Q: The target is a VOC domain-containing protein, possibly just one domain of it: MKITRLDHLVITTKDISKSLYFYTNILGMELDENLFNEKKRYAVKFGNSKINIHVRAGEFQPAAKNPTIGSGDLCFIVDGDINNIKKEVESKGITIEEGVVKRTGALGPIDSIYLRDPDENLIEISTYNIDVAIKD

The starting nanobody, numbered sequentially like the target, is: DVQLVESGGGLVQAGGSLGLSCAASGTSSKIKNAGWYRQAPGKQREMVATSIKKGVTFYADSAKGRFTISRDNAKNTVYLQMNSLKPEDTAVYYCNYVYSENDPNNDDYWGQGTQVTVSS

Structure prediction before any mutation:
């Protein structure tokens, strides 16, 4: 068996409206409109992945044994300048808890900022392109 | 080059109404989100209302029941109808557009701001 990617994950929110605002307006993800319109289920999409957002613990079975609000610790990779991304997020009234700082991602060094979603999940936003200026 | 032009700000008495509009030009890209933020002196900028798509909206608690966001995608315009205005609604109001087309520099655009002043 060879796992190639993470297709999706699930978070549980206490406020679906705040969650949808955060992941779509702040993080720039897309609402899965067909799922919302057809089934009144919530998901946001980015790249080749998605986040399913549940409004109650265990509302769809099978489920995580203990779905816990605020237990998420997620890192998203973005394109662009992390300093400009930090300014963009701050201009919308979001507090950056830490960053810009250097970290190690799955493929090597990253520059990161840390913030909280409406459920106090830890959200890391990171870029890999920190070495372009030193290669020359 | 994307340009956002806000209009409709001004001075109004408490209990009054005001309509804001924000027109976008300089792009053929699809709007993901359109919304309104405000910033009062000495305060952090805060979201007031957002339209995730036509018919799907989110409001700050301070705006619920008094403010209505709407959008006209054909005109690239977002609106904010503000009713039952209070002195604490006094702020500079900014429109915000998020586009689906990825610009490696910025997919998030702001207007210049329009002043709303609510007198008692």
């Amino acid at each position: 068996m060879k796992i190639t990617r993470l297709d999706h994950l699930v978070i549980t929110t206490k406020d679906i409206s705040k969650s949808l605002y955060f992941y779509t307006n702040i993080l720039g993800m897309e609402l899965d409109e067909n799922l919302f319109n057809e089934k009144k289920r919530y998901a946001v999409k980015f790249g080749n992945s998605k986040i399913n957002i549940h409004v109650r613990a265990g509302e769809f079975q099978p489920a995580a044994k203990n779905p816990t609000i605020g237990s998420g610790d997620l890192c998203f990779i973005v394109d662009g300048d992390i300093n400009n991304i930090k300014k963009e997020v701050e201009s919308k009234g979001i507090t950056i808890e830490e960053g810009v700082v250097k970290r190690t991602g799955a493929l090597g060094p990253i520059d990161s900022i840390y913030l909280r979603d409406p459920d106090e999940n830890l959200i890391e936003i990171s870029t890999y392109n920190i070495d372009v200026a030193i290669k020359d | 080059d994307v340009q956002l032009v806000e209009s409709g700000g001004g001075l109004v008495q408490a209990g009054g109404s005001l309509g804001l509009s924000c027109a976008a030009s300089g792009t053929s890209s699809k709007i993901k989100n359109a919304g309104w933020y405000r910033q009062a002196p000495g305060k952090q900028r805060e979201m007031v209302a957002t339209s995730i798509k036509k018919g799907v909206t989110f409001y700050a608690d301070s705006a619920k029941g008094r403010f209505t966001i709407s959008r006209d995608n054909a005109k690239n315009t977002v609106y904010l109808q503000m009713n039952s205005l209070k002195p604490e609604d006094t702020a500079v109001y900014y429109c915000n557009y998020v586009y689906s087309e990825n610009d490696p520099n910025n997919d998030d655009y702001w207007g210049q701001g329009t002043q709303v002043t609510v007198s008692s």

A: All structures and binding outcomes here are predicted by computation, not measured.

Q: What does lysine in place of the binder's Thr50 do?

A: It is strongly disfavored by the calculation. Thr50, in CDR2, rests against Tyr21 on a target helix. With lysine, the complex cannot be modelled reliably, perhaps because a long, charged side chain fits poorly beside that ring.

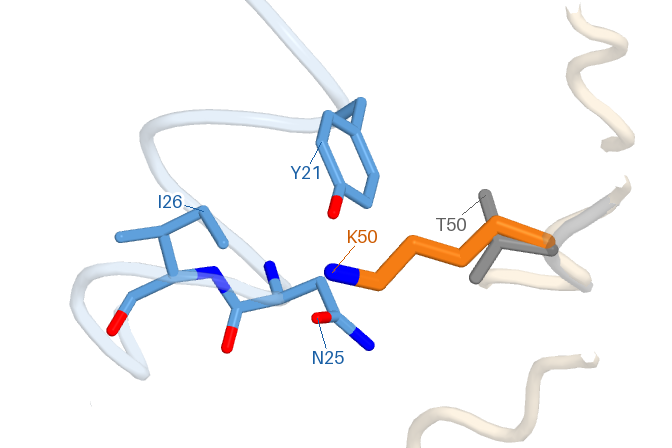
Lysine in place of Thr50, overlaid on the earlier pose near Tyr21, Asn25 and Ile26, with the old side chain gray, the new one orange and target residues blue. Throughout, dashed lines are the polar contacts of just the one model drawn; only those that persist from model to model count as bonds in the text.

Q: And glycine in place of Phe58?

A: That is predicted to weaken binding greatly. This CDR2 ring lies across the target's Ser17, Lys18 and Tyr21. Glycine has no side chain to cover that helical surface, which may be why no dependable pose emerges.

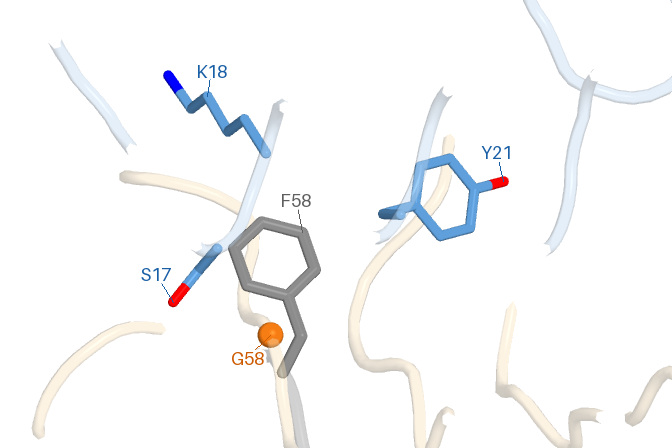
Glycine in place of Phe58, with the target's Ser17, Lys18 and Tyr21.

Q: How does leucine in place of Asn33, in CDR1, fare?

A: It badly underperforms in silico. The binder's Asn33 sits against the target's Thr24 and Asn25, both polar. Leucine is similar in size but cannot hydrogen-bond through its side chain. That is a plausible cause, though the variant's placement is too uncertain to tell.

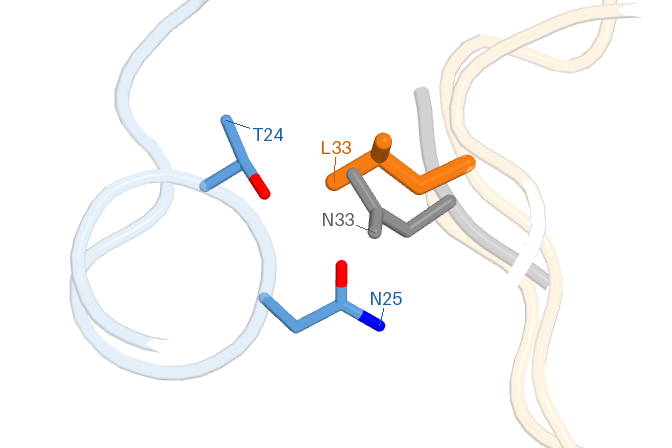
Leucine in place of Asn33, with the target's Thr24 and Asn25.

Q: What about histidine in place of Thr50?

A: It is predicted to impair binding severely, and yields no trustworthy pose. Histidine and lysine are both larger than threonine, suggesting that space against the target's Tyr21 is limited.

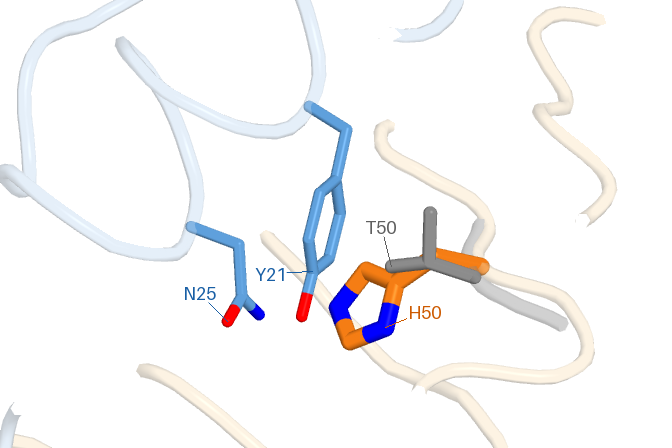
Histidine in place of Thr50, with the target's Tyr21 and Asn25.

Q: Suppose glutamine goes in place of Phe58?

A: The calculation disfavors it heavily, leaving the binder's position unresolved. A flexible, polar amide is probably a poor substitute for a flat ring against the target's Ser17, Lys18 and Tyr21.

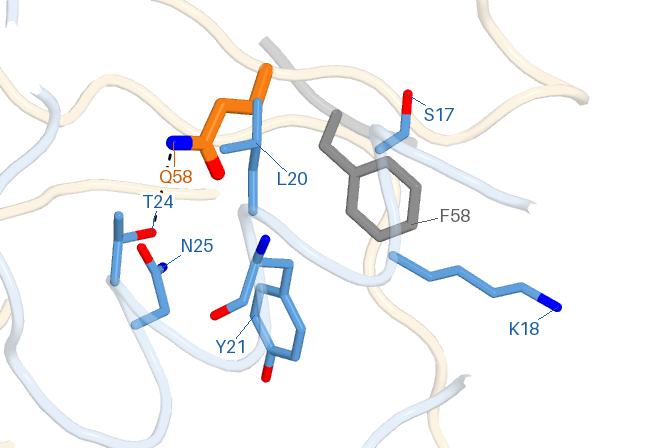
Glutamine in place of Phe58, with target residues including Ser17, Lys18 and Tyr21.

Q: And leucine in place of Phe58?

A: It underperforms in silico, though less than glycine or glutamine. Again there is no reliable pose. Hydrophobic bulk may recover part of what phenylalanine offers the target helix, without matching its broad aromatic face.

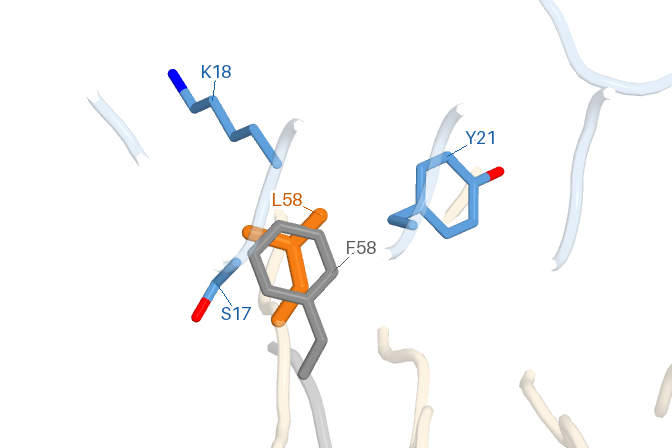
Leucine in place of Phe58, with the target's Ser17, Lys18 and Tyr21.

Q: What happens with serine in place of Asn102, in CDR3?

A: Predicted binding is essentially unchanged. Neither residue makes a lasting contact with the target here, so the exchange has little to act on. The starting design remains the baseline.

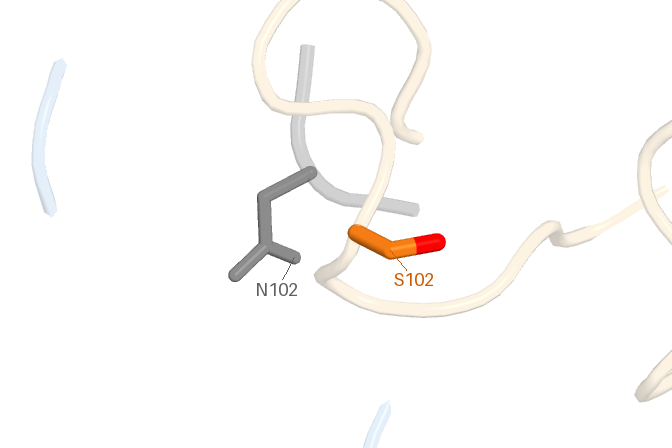
Serine in place of Asn102, with the old binder overlaid on the new pose and no target residue near enough to draw.

Q: How about threonine in place of Lys53?

A: This is favored by the calculation and becomes the baseline. Lys53, in CDR2, lies against the target's Glu33 without forming a salt bridge. Threonine keeps that contact and adds the target's Leu31. Its short, branched side chain may settle more snugly between an acidic and a hydrophobic neighbor.

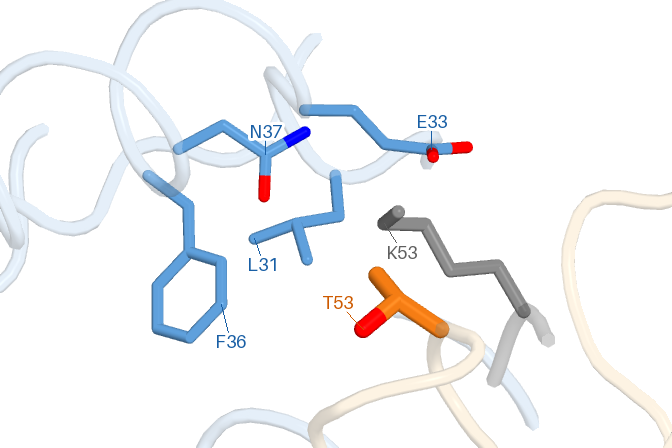
Threonine in place of Lys53, with the target's Leu31, Glu33, Phe36 and Asn37.

Q: On that baseline, what does tyrosine in place of Phe58 do?

A: It is predicted to strengthen binding and is carried forward alongside Thr53. Tyrosine covers the same target residues, Ser17, Lys18 and Tyr21, while the binder's Thr53 loses touch with Glu33. Keeping the ring fits the earlier results, but the contacts do not explain why the added hydroxyl helps.

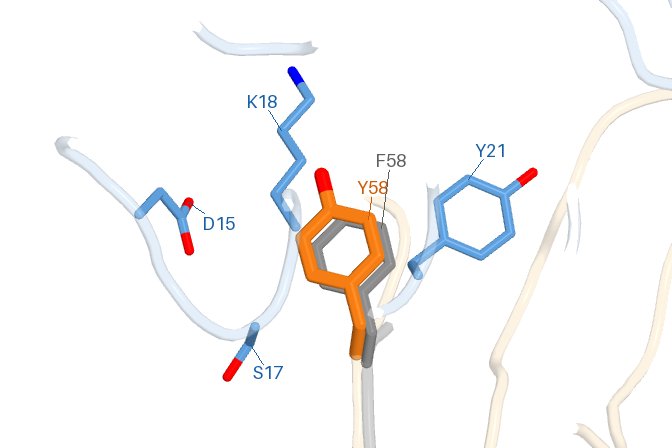
Tyrosine in place of Phe58, with the target's Asp15, Ser17, Lys18 and Tyr21.

Q: What about leucine in place of Ile52, also in CDR2?

A: A large loss of binding is predicted. Isoleucine nestles among the target's Leu20, Tyr21, Thr24 and Leu31, whereas leucine reaches only Leu20 and Tyr21. The binder's Lys54 gains contact with Glu33, but its Lys32 leaves Glu30 and its Asn33 loses the hydrogen bond and packing with Asn25. Since the two side chains are isomers, the position of the branch seems to matter.

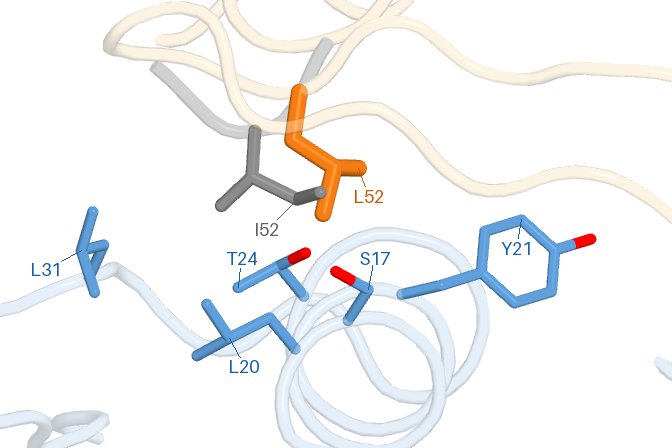
Leucine in place of Ile52, with the target's Ser17, Leu20, Tyr21, Thr24 and Leu31.

Q: And alanine in place of Asn33?

A: The calculation strongly disfavors it. In the baseline, the binder's Asn33 hydrogen-bonds to the target's Thr24 and Asn25. Alanine makes neither bond and only grazes Asn25, and the binder's Val98 also loses contact with that residue. Together with the leucine result, this points to a need for a polar group.

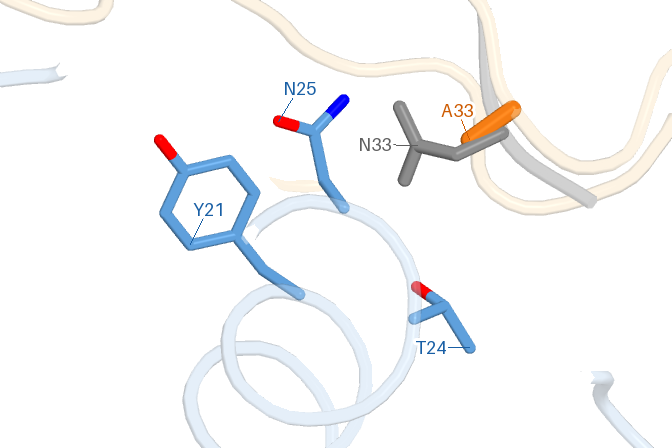
Alanine in place of Asn33, with the target's Tyr21, Thr24 and Asn25.

Q: How does phenylalanine in place of Val56, in CDR2, compare?

A: It underperforms the baseline in silico. Valine touches the target's Phe36, and the ring extends that to Leu20 and Tyr42. However, the binder's Lys32 parts from Glu30, its Ile52 parts from Leu31, and its Asn33 loses the hydrogen bond to Asn25. The bulky ring may buy local contact by shifting the rest of the interface.

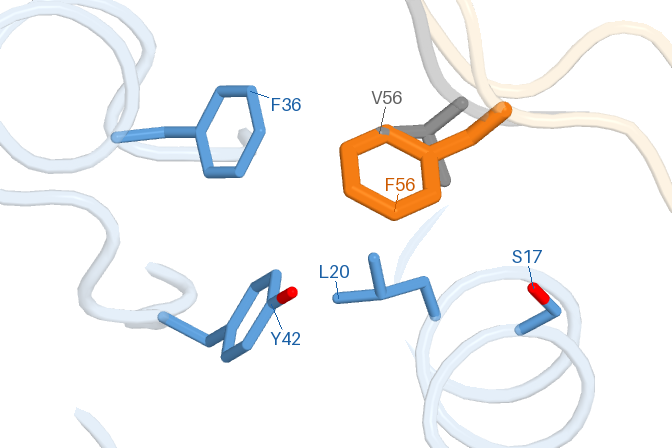
Phenylalanine in place of Val56, with the target's Ser17, Leu20, Phe36 and Tyr42.

Q: And arginine in place of Val56?

A: It is predicted to weaken binding sharply. Arginine hydrogen-bonds to the target's Ser17 and Tyr42 and lies against Leu20 and Tyr42, but gives up Phe36. The binder's Thr53 regains Glu33, while its Ile52 loses Thr24 and Leu31. The new bonds apparently cannot offset the disturbed packing and a charge in a largely hydrophobic patch.

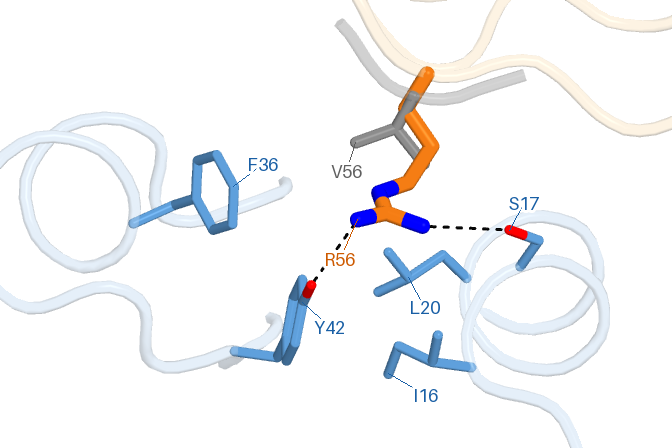
Arginine in place of Val56, with the target's Ile16, Ser17, Leu20, Phe36 and Tyr42.

Q: What comes of tyrosine in place of Asn96, at the base of CDR3?

A: It underperforms in silico by a wide margin. Asparagine hydrogen-bonds to the target's Asn25, and tyrosine does too, with added packing. Meanwhile the binder's Lys32 trades a hydrogen bond to the Gly28 backbone for a salt bridge with Glu30. These contacts do not account for so large a drop, though crowding around Asn25 is possible.

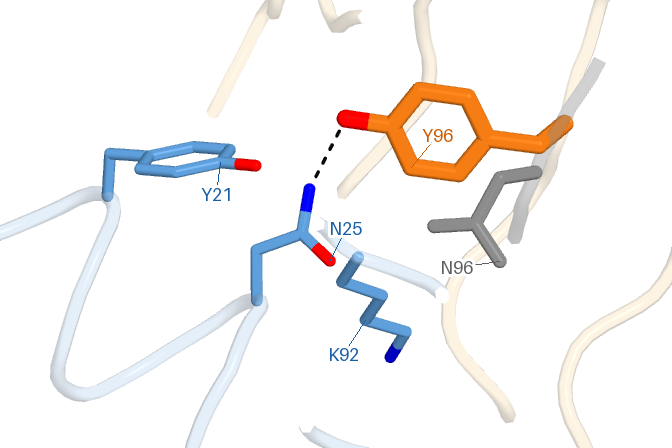
Tyrosine in place of Asn96, with the target's Tyr21, Asn25 and Lys92.

Q: What does leucine in place of Val56 do?

A: It outperforms the baseline in silico and is kept. Leucine holds the target's Phe36 and adds Leu20, plausibly filling the patch without a ring's bulk or a charge. In CDR3, Ser100 now meets the target's Glu30, and Glu101 touches Phe46 and hydrogen-bonds to the Gly47 backbone. The binder's Lys32 lets go of Gly28 and Glu30, and its Ile52 of Leu31, so the gain may not be purely local.

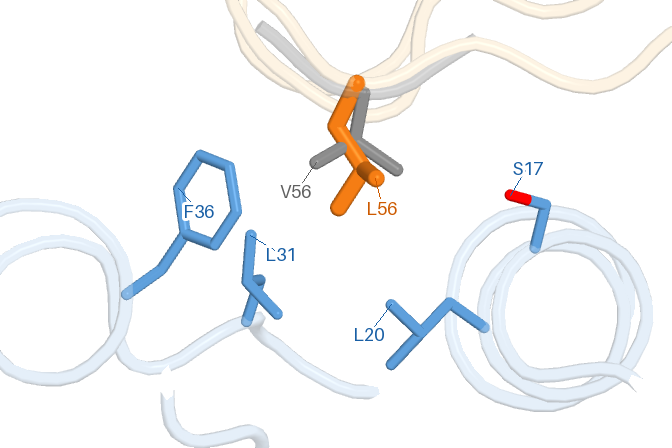
Leucine in place of Val56, with the target's Ser17, Leu20, Leu31 and Phe36.

Q: And proline in place of Ser100?

A: That is predicted to improve binding, and it joins the baseline. Both residues lie against Glu30 in a target loop, and the binder's Glu101 loses contact with Phe46. The contacts therefore offer no explanation, but proline restricts the backbone and may steady CDR3 in a suitable shape.

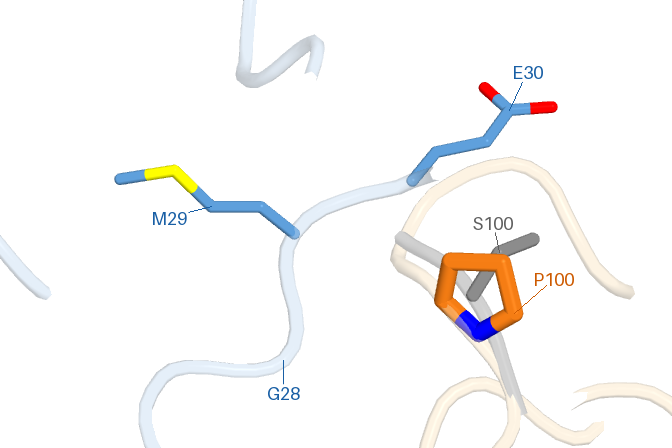
Proline in place of Ser100, with the target's Gly28, Met29 and Glu30.

Q: What about glutamine in place of Asn33?

A: The calculation disfavors it. Glutamine keeps the hydrogen bond to the target's Thr24 and still touches Asn25, but no longer hydrogen-bonds to it. The extra methylene probably puts the amide out of position to serve both partners.

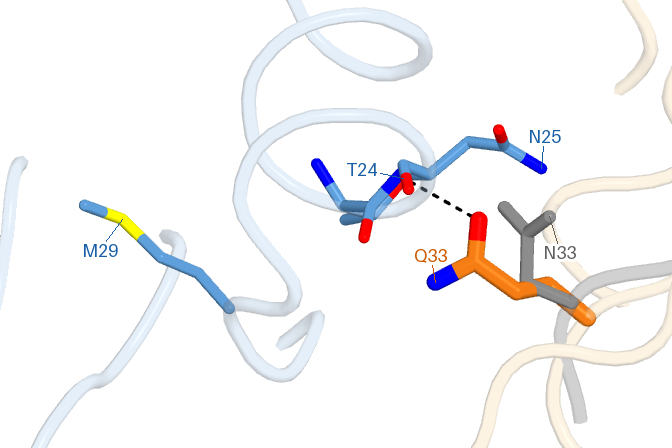
Glutamine in place of Asn33, with the target's Thr24, Asn25 and Met29.

Q: Which design comes out best overall?

A: The one combining Thr53, Leu56, Tyr58 and Pro100. It far outperforms the starting nanobody in silico, and its interface is modelled with confidence.

Its sequence is: DVQLVESGGGLVQAGGSLGLSCAASGTSSKIKNAGWYRQAPGKQREMVATSITKGLTYYADSAKGRFTISRDNAKNTVYLQMNSLKPEDTAVYYCNYVYPENDPNNDDYWGQGTQVTVSS

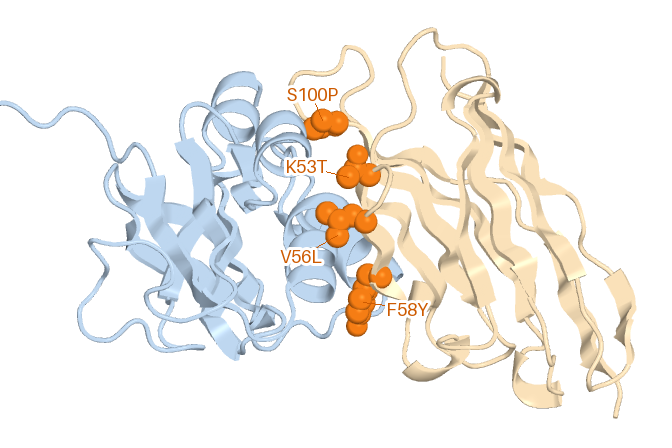
The whole final complex, with the target pale blue, the binder pale orange and the side chains that differ from the start as orange spheres.

Q: What does this target want from a binder?

A: The predictions favor a close fit to the helix running through its Ser17, Tyr21 and Asn25. On the binder, that means an aromatic ring at 58, preferably tyrosine, a compact threonine at 50 and isoleucine at 52. Asparagines at 33 and 96 supply hydrogen bonds to the target's Asn25, with Asn33 also reaching Thr24.

Beside that helix, the calculation prefers a medium-sized aliphatic side chain, leucine, at 56 against the target's Leu20 and Phe36. It also favors threonine at 53 near Leu31 and Glu33, and proline at 100 against Glu30.

Other modelled contacts go untested by replacement. The binder's framework Tyr37 hydrogen-bonds to Tyr21 and Asn25, and its Met47 rests on Tyr21. Its Tyr37 and Trp110 lie against the target's Lys92, which forms a salt bridge with Asp108 of CDR3.

The predictions argue against larger residues at 50 or 96, losing the ring at 58, moving the branch at 52, removing or lengthening the amide at 33, and a ring or positive charge at 56. Extra contacts at one position are not enough on their own, particularly when neighboring residues lose their hold.